# Tuning a minibinder against a ZPR1-type zinc finger protein

The target is a zinc finger ZPR1-type domain-containing protein, or possibly one domain of it.

Target sequence: MRKVIPGPCPTCNSEIEYVYTTENIPFFSDILIISAVCPSCGYKFTDTQMLKHGEPMRYVFRTSRQEDLSVRIVRSMSAAIEIPELGVRIDPGPTCQGFVSNIEGVLDRIVQAVGSAIIGGDDDERENARVLLEKIAQVKSGELPVTIILEDPSGNSAIVSDDAEKSTYTVEPEPDG

Starting binder, 68 residues: SGIITIVFLFYDADGKLWRIFVRERPEDSDVWEKTPVPFDPDTITEDMLEKLFKEQGADEVIRIDLDQ

Predicted starting complex, target first:
């Protein structure tokens, strides 16, 4: 299913097309992909949502073998990912975009970030980063299991595996004045 | 929109923030610029961090707990 809705470009205010496409992921559910490209200024936008939930959802998946790295992750603009054995938490920023990837793709994003962040770091930073990168290499080879925790307050994300533990959770109140 | 921005927060074993880096690149480049962000570890708050993320236009915030 495909639907096109016109709307303003947030950068240049030209009228552009927001394309809504539904795709079925086998053994899971339909997902909604929202995309736009502004022909005037080059703005690009992509988000990915599940069509069936509006409440906070949590997925927990523990890898046990190398083939688990291919387990699919559907992440919306509001999802956070945590990998406690690696001490890593990835939160969406104000301009976060959704994606569809797999566990290996998430790990690769961390590897790129850590490897680049230590250029010019001190000895402690470099050693701690080296240890983390070595752990990630062991995870990717299937030698070290890790736990992938995905939490999405919008409920538009998932770890696509029958072995993933799925639950709802309560969003902590944010401090306000 | 044409610049990819990631804010990294590094924490020590006690959970205290000790490094902030901002990394940026244009979408059509593979060259990252890294900018350390000065801050006072004793007075930094989550509200100040959220303001930083908004000012930088962060696409992601990555928190790394480097246990020593």
């Amino acid at each position: 299913m495909r639907k096109v809705i016109p709307g303003p470009c947030p950068t240049c205010n030209s009228e552009i097309e927001y394309v809504y496409t539904t795709e079925n992921i086998p053994f899971f559910s339909d997902i909604l992909i929202i995309s736009a490209v502004c022909p005037s200024c080059g703005y690009k936008f992509t988000d990915t949502q599940m069509l069936k939930h509006g409440e906070p959802m949590r997925y927990v998946f523990r890898t046990s073998r190398q083939e688990d790295l291919s387990v699919r992750i559907v992440r919306s603009m509001s999802a956070a990912i945590e990998i406690p054995e690696l001490g890593v938490r990835i939160d969406p920023g104000p301009t976060c975009q959704g994606f569809v990837s797999n566990i290996e793709g998430v790990l690769d994003r961390i590897v790129q970030a850590v490897g680049s962040a230590i250029i010019g770091g001190d000895d402690d930073e470099r050693e701690n980063a080296r240890v983390l990168l070595e752990k990630i290499a062991q995870v990717k080879s299937g030698e070290l299991p890790v736990t992938i925790i995905l939490e999405d307050p919008s409920g538009n994300s998932a770890i696509v595996s029958d072995d993933a533990e799925k639950s709802t959770y309560t969003v902590e109140p944010e401090p306000d004045g | 929109s044409g610049i990819i921005t990631i804010v990294f927060l590094f924490y020590d074993a006690d959970g205290k923030l000790w490094r902030i880096f901002v990394r940026e690149r244009p979408e059509d480049s593979d060259v990252w610029e890294k900018t350390p962000v000065p801050f006072d570890p004793d007075t930094i708050t989550e509200d100040m961090l959220e303001k930083l993320f908004k000012e930088q236009g962060a696409d992601e915030v990555i928190r790394i707990d480097l246990d020593q």

The target's site combines a strand running from G87 to P92, the loop from G93 to C96, and a helical face bearing R109, Q112, A113 and S116, with E125 and N128 on the next helix. The binder's fourth strand pairs with the target strand through backbone hydrogen bonds.

All structures and binding effects here come from computation, not experiment. Each variant is built on the best design so far, called the template, and compared with it. Mutations always refer to the binder.

## Variant 1

Problem: What do E60→H and R63→A, both in the fourth strand, do to the starting design?

Solution: The pair comes out behind in the prediction. In the template, E60 forms salt bridges with target R75 and R109, while R63 forms one with target D91, despite lying near the like-charged R89. Losing these attractions is a plausible cost, but the variant cannot be placed reliably on the target, and neither mutation can be blamed alone. Both are dropped.

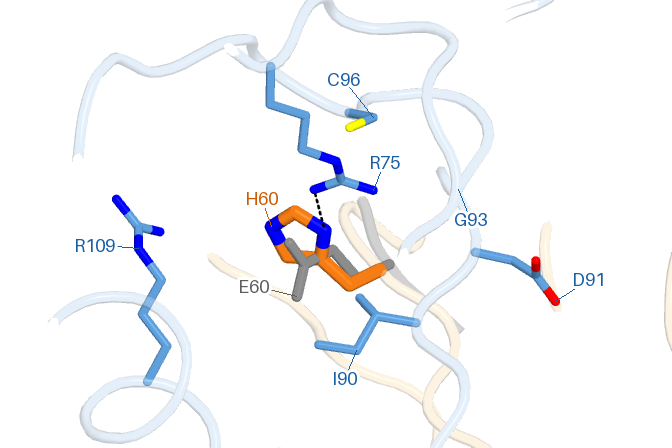
E60→H is shown with the old side chain in gray, the new one in orange, and target residues including R75 and R109 in blue. Only one of the repeated predictions is pictured each time, with dashes for its possible hydrogen bonds; a bond that most other predictions lack is treated as absent in the text.

## Variant 2

Problem: How does A58→F, in the loop before the fourth strand, fare?

Solution: It is expected to give a weaker binder. F58 keeps alanine's backbone hydrogen bonds to target T95 and adds packing against G93 and P94. However, the binder shifts, its F53 leaves target P94, and its R23 stops packing against target S116. The bulky ring seems to gain its contacts at the expense of existing ones, so alanine stays.

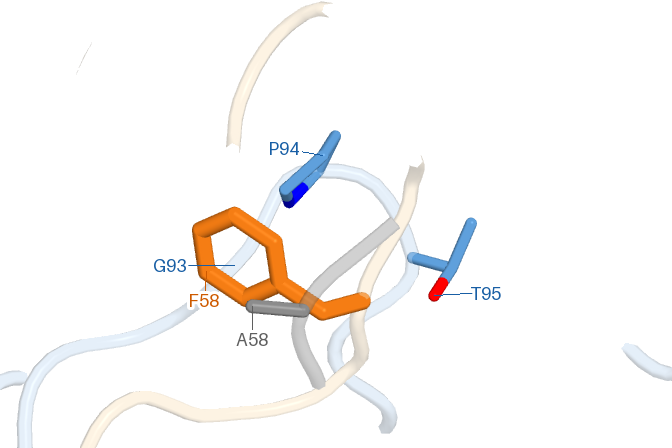
A58→F appears beside target G93, P94 and T95.

## Variant 3

Problem: What follows from E60→Y, which puts an aromatic ring in the fourth strand?

Solution: The prediction is about level with the template. The salt bridges to target R75 and R109 disappear, but tyrosine lies against target R75, C96 and F99 and hydrogen bonds to the backbone of Q97. These contacts appear to offset the lost charge pairing. The template keeps E60.

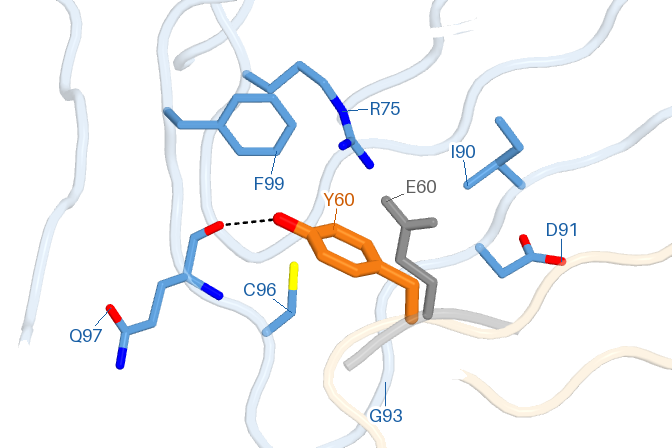
E60→Y is drawn with target residues including R75, C96, Q97 and F99.

## Variant 4

Problem: In the second strand, what is the effect of R19→Y?

Solution: Predicted binding hardly changes. Arginine forms salt bridges with target D122 and E125, whereas tyrosine rests against target G120. This suggests that those bridges are replaceable, as charge pairs competing with water often are. The mutation is not carried forward.

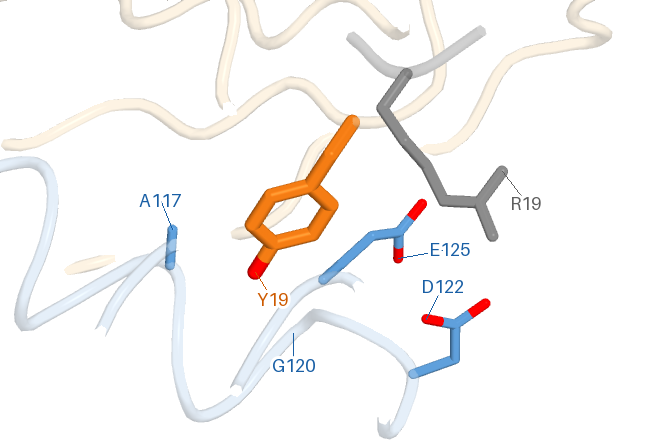
R19→Y is shown with target A117, G120, D122 and E125.

## Variant 5

Problem: Back in the fourth strand, how does E60→W compare?

Solution: This variant roughly ties with the template in the prediction. Tryptophan trades glutamate's salt bridges for nonpolar contact with target I90 and F99. As with tyrosine, a large ring seems able to compensate without offering an advantage. E60 remains.

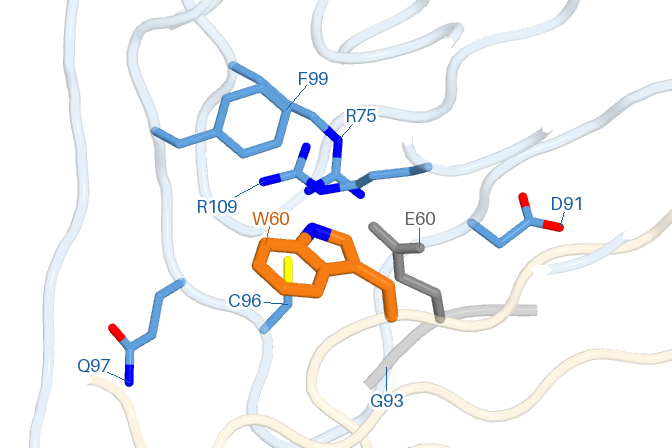
E60→W appears among target residues including R75, F99 and R109.

## Variant 6

Problem: What happens when D65→R reverses a charge late in the fourth strand?

Solution: The variant comes out far ahead in the prediction and becomes the template. Both residues make the same backbone hydrogen bond with target G87, and arginine gains no steady side-chain partner, so the contacts do not explain the gain. One possibility is that positive charge here suits the target's longer-range electrostatics.

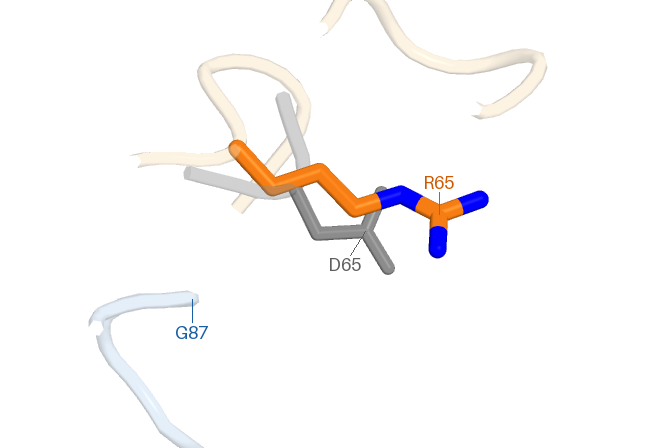
D65→R is shown next to target G87.

## Variant 7

Problem: How do K34→Y in the third strand and R63→V in the fourth perform together?

Solution: A much weaker binder is expected, and neither mutation is kept. K34 only grazes target S116 and I119, while Y34 hydrogen bonds to target Q112 and packs against Q112 and S116. V63 preserves the backbone pairing with target R89 but loses the salt bridge to D91. Variant 1 also removes R63 and falls behind, which hints that this bridge matters, though neither variant isolates it.

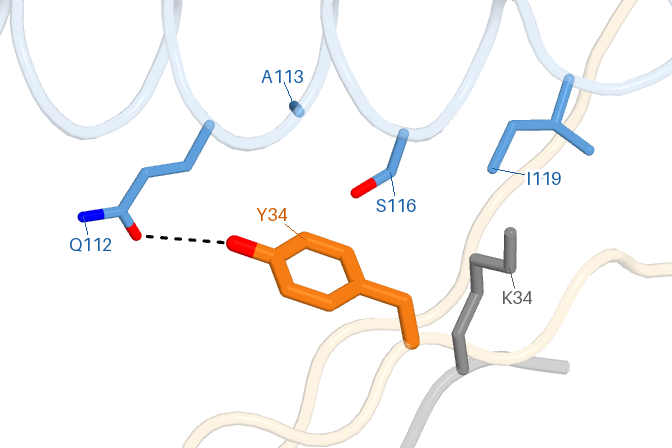
K34→Y is drawn with target Q112, A113, S116 and I119.

## Variant 8

Problem: What comes of R19→Q and R65→Q, which neutralize arginines in the second and fourth strands?

Solution: The prediction puts this variant behind, so both arginines stay. Position 19 loses a hydrogen bond to the backbone of target G120 and now only brushes target E125. Q65 retains the backbone bond to target G87. Since position 19 tolerates tyrosine in an earlier template, losing R65 is the likelier cause, but the two effects are not separated.

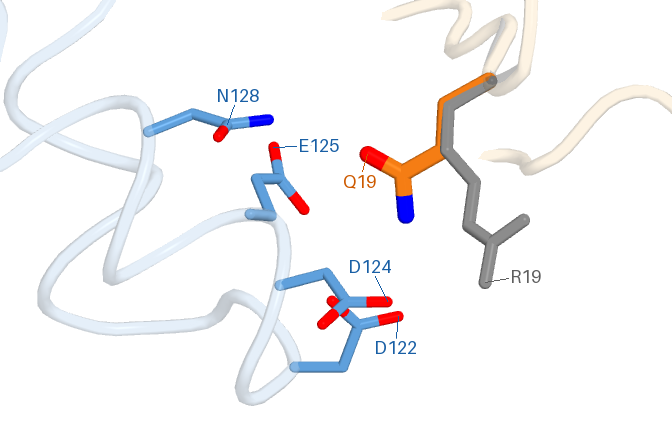
R19→Q is shown near target D122, D124, E125 and N128, with the old binder overlaid on the new pose.

## Variant 9

Problem: Where do W18→N in the second strand and I62→D in the fourth leave the design?

Solution: It lands far behind in the prediction, and the template stands. W18 lies against target G121 and E125, whereas N18 makes no lasting contact. D62 exchanges isoleucine's packing against target I90 for a salt bridge with target R109. The binder also shifts, and its G57 and A58 lose backbone bonds to target T95. A new charge pair probably cannot repay the lost nonpolar contact, although either mutation could dominate.

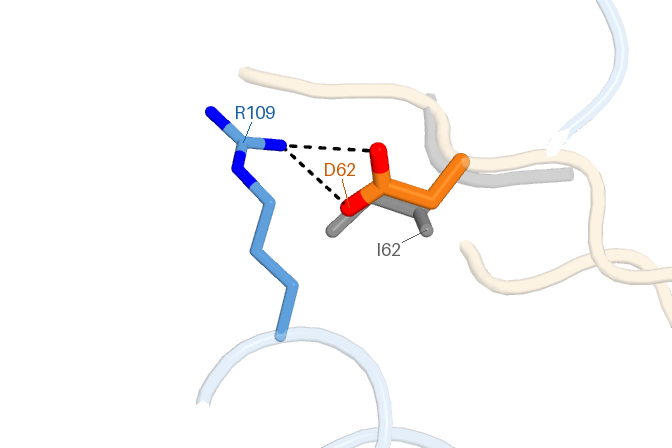
I62→D appears with target R109, the old binder superimposed on the new pose.

## Variant 10

Problem: What does R65→N do alone in the fourth strand?

Solution: It is expected to make a weaker binder, so R65 is retained. The backbone bond to target G87 persists, leaving no explanation in the contacts. Arginine now outranks both aspartate and asparagine, which suggests that its positive charge or its length contributes something beyond the removal of an acid.

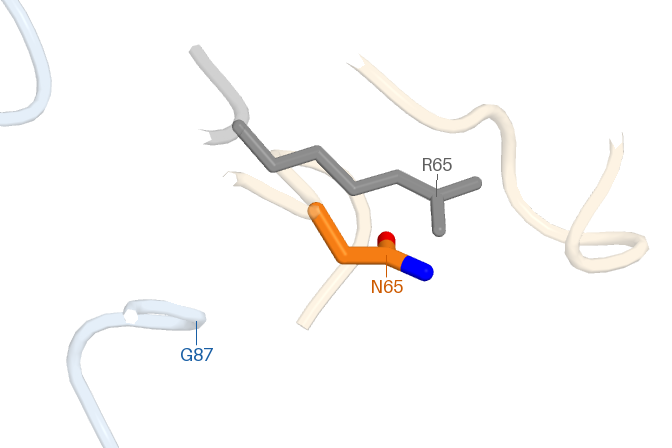
R65→N is drawn beside target G87.

## Variant 11

Problem: How does the design respond to D47→A in its helix?

Solution: The predicted result is essentially unchanged. Neither residue holds a steady contact with the target, so this charge probably matters little to the interface. The template keeps D47.

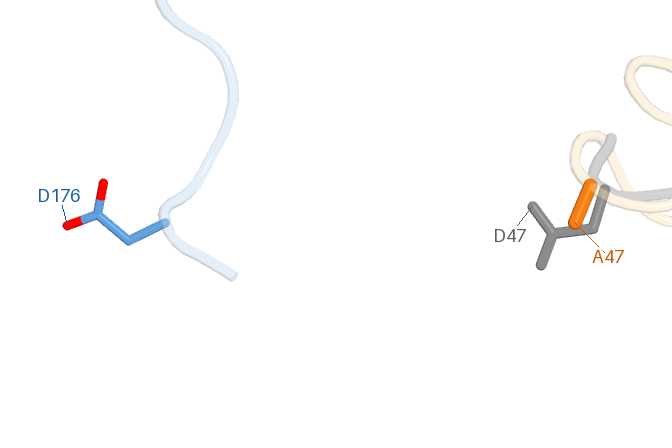
D47→A is shown with target D176.

## Variant 12

Problem: What is the outcome of R23→L in the second strand?

Solution: This variant is expected to be a stronger binder and becomes the template. Arginine's hydrogen bond to target S116 gives way to leucine packing against A113 and S116. Elsewhere, binder F8 gains contact with target V114, and binder R19 regains a salt bridge to target D122. A compact nonpolar side chain plausibly suits this helical face, whose small residues offer no charged partner for arginine.

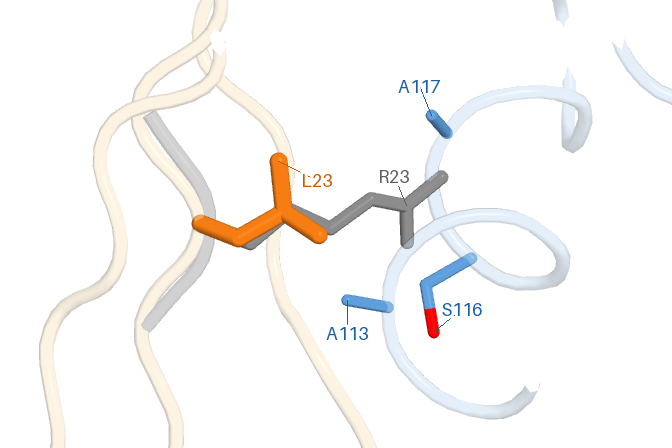
R23→L appears with target A113, S116 and A117, the old binder overlaid on the new pose.

## Variant 13

Problem: What results from combining P36→E in the third strand with D59→N in the loop before the fourth?

Solution: The two designs finish about even in the prediction, and the template is unchanged. P36 has no lasting target contact, while E36 sits near the like-charged target E125. N59 preserves aspartate's backbone bonds to target G93 and T95, and its side chain bonds to the T95 backbone. The mutations may each be neutral, or their effects may cancel.

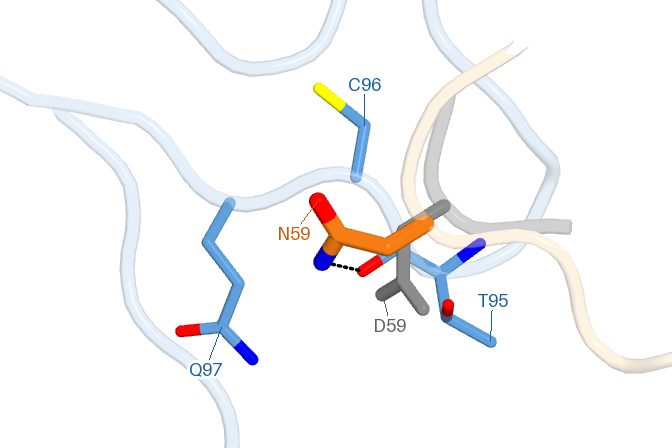
D59→N is drawn with target T95, C96 and Q97.

## Variant 14

Problem: How does D59→N fare when paired with F8→A in the first strand?

Solution: This combination comes out ahead in the prediction, and both mutations enter the template. F8 packs against target A113 and V114, whereas A8 scarcely reaches A113. Binder F10 now settles against target V114, S116 and A117, perhaps using the freed space. N59 keeps aspartate's hydrogen bonds and adds one to the backbone of target T95, consistent with an amide's ability to donate as well as accept. Neither mutation is tested alone, so the credit belongs to the pair.

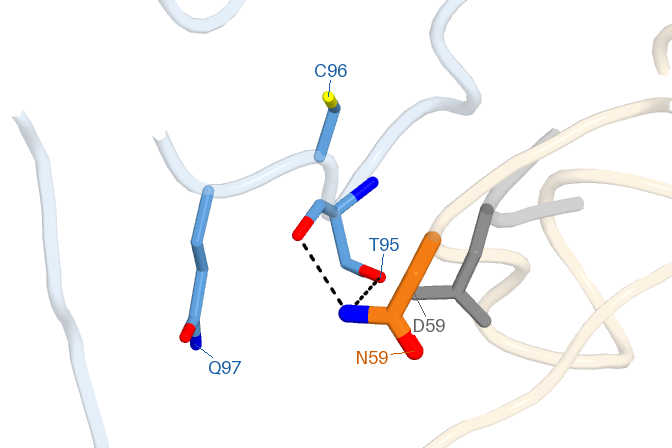
D59→N is shown beside target T95, C96 and Q97.

## Variant 15

Problem: What do the adjacent fourth-strand mutations V61→N and I62→K produce?

Solution: The variant falls far behind in the prediction and is set aside. In the template, V61 pairs with the backbone of target D91, and I62 packs against target I90 and A113. The variant has no dependable modelled placement, so its contacts are unknown. Asparagine generally favors strands less than valine, and lysine would bring charge into a nonpolar patch, so either could disturb the pairing.

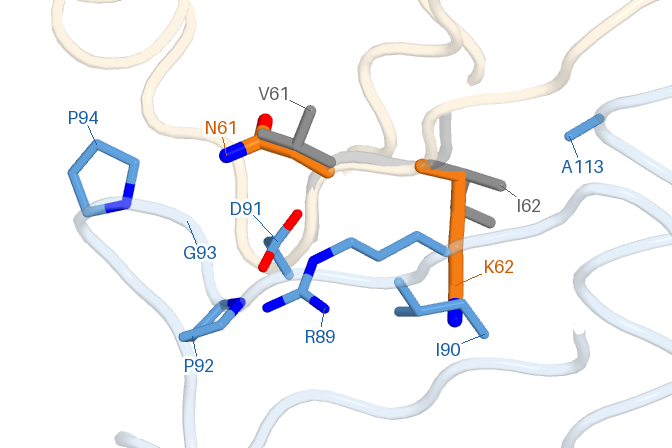
V61→N and I62→K are overlaid on the earlier design's pose, near target residues including I90, D91 and A113.

## The resulting design

Variant 14 is the best overall. It carries F8→A, R23→L, D59→N and D65→R, and comes out far ahead of the start in the prediction, with a confidently modelled interface.

Final sequence: SGIITIVALFYDADGKLWRIFVLERPEDSDVWEKTPVPFDPDTITEDMLEKLFKEQGANEVIRIRLDQ

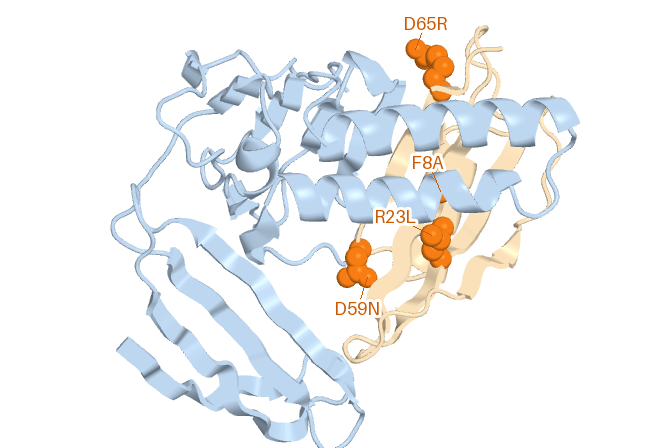
The whole final complex shows the target in pale blue and the binder in pale orange, with side chains that differ from the start as orange spheres.

## What this target wants from a binder

The predictions favor a binder strand whose positions 61, 63 and 65 pair with the backbones of target D91, R89 and G87, preceded by a loop that hydrogen bonds to target G93 and T95. Nonpolar binder residues alternate with these pairing positions: I62 meets target I90, I64 meets V88 and V114, and L66 meets A129 and L132. Arginine is the favored residue among those tried at 65, and probably helps at 63, opposite target D91.

Against the target helix around A113 and S116, the predictions favor nonpolar packing from binder F10 and F21, with leucine at 23. A small residue at binder position 8 does well in combination with N59. Position 60 accepts glutamate, tyrosine or tryptophan, and position 19 accepts arginine or tyrosine.

The predictions disfavor a bulky ring at binder position 58. They also argue against charge at 62, asparagine at 61, and the loss of W18 or R63, although these warnings rest on paired mutations.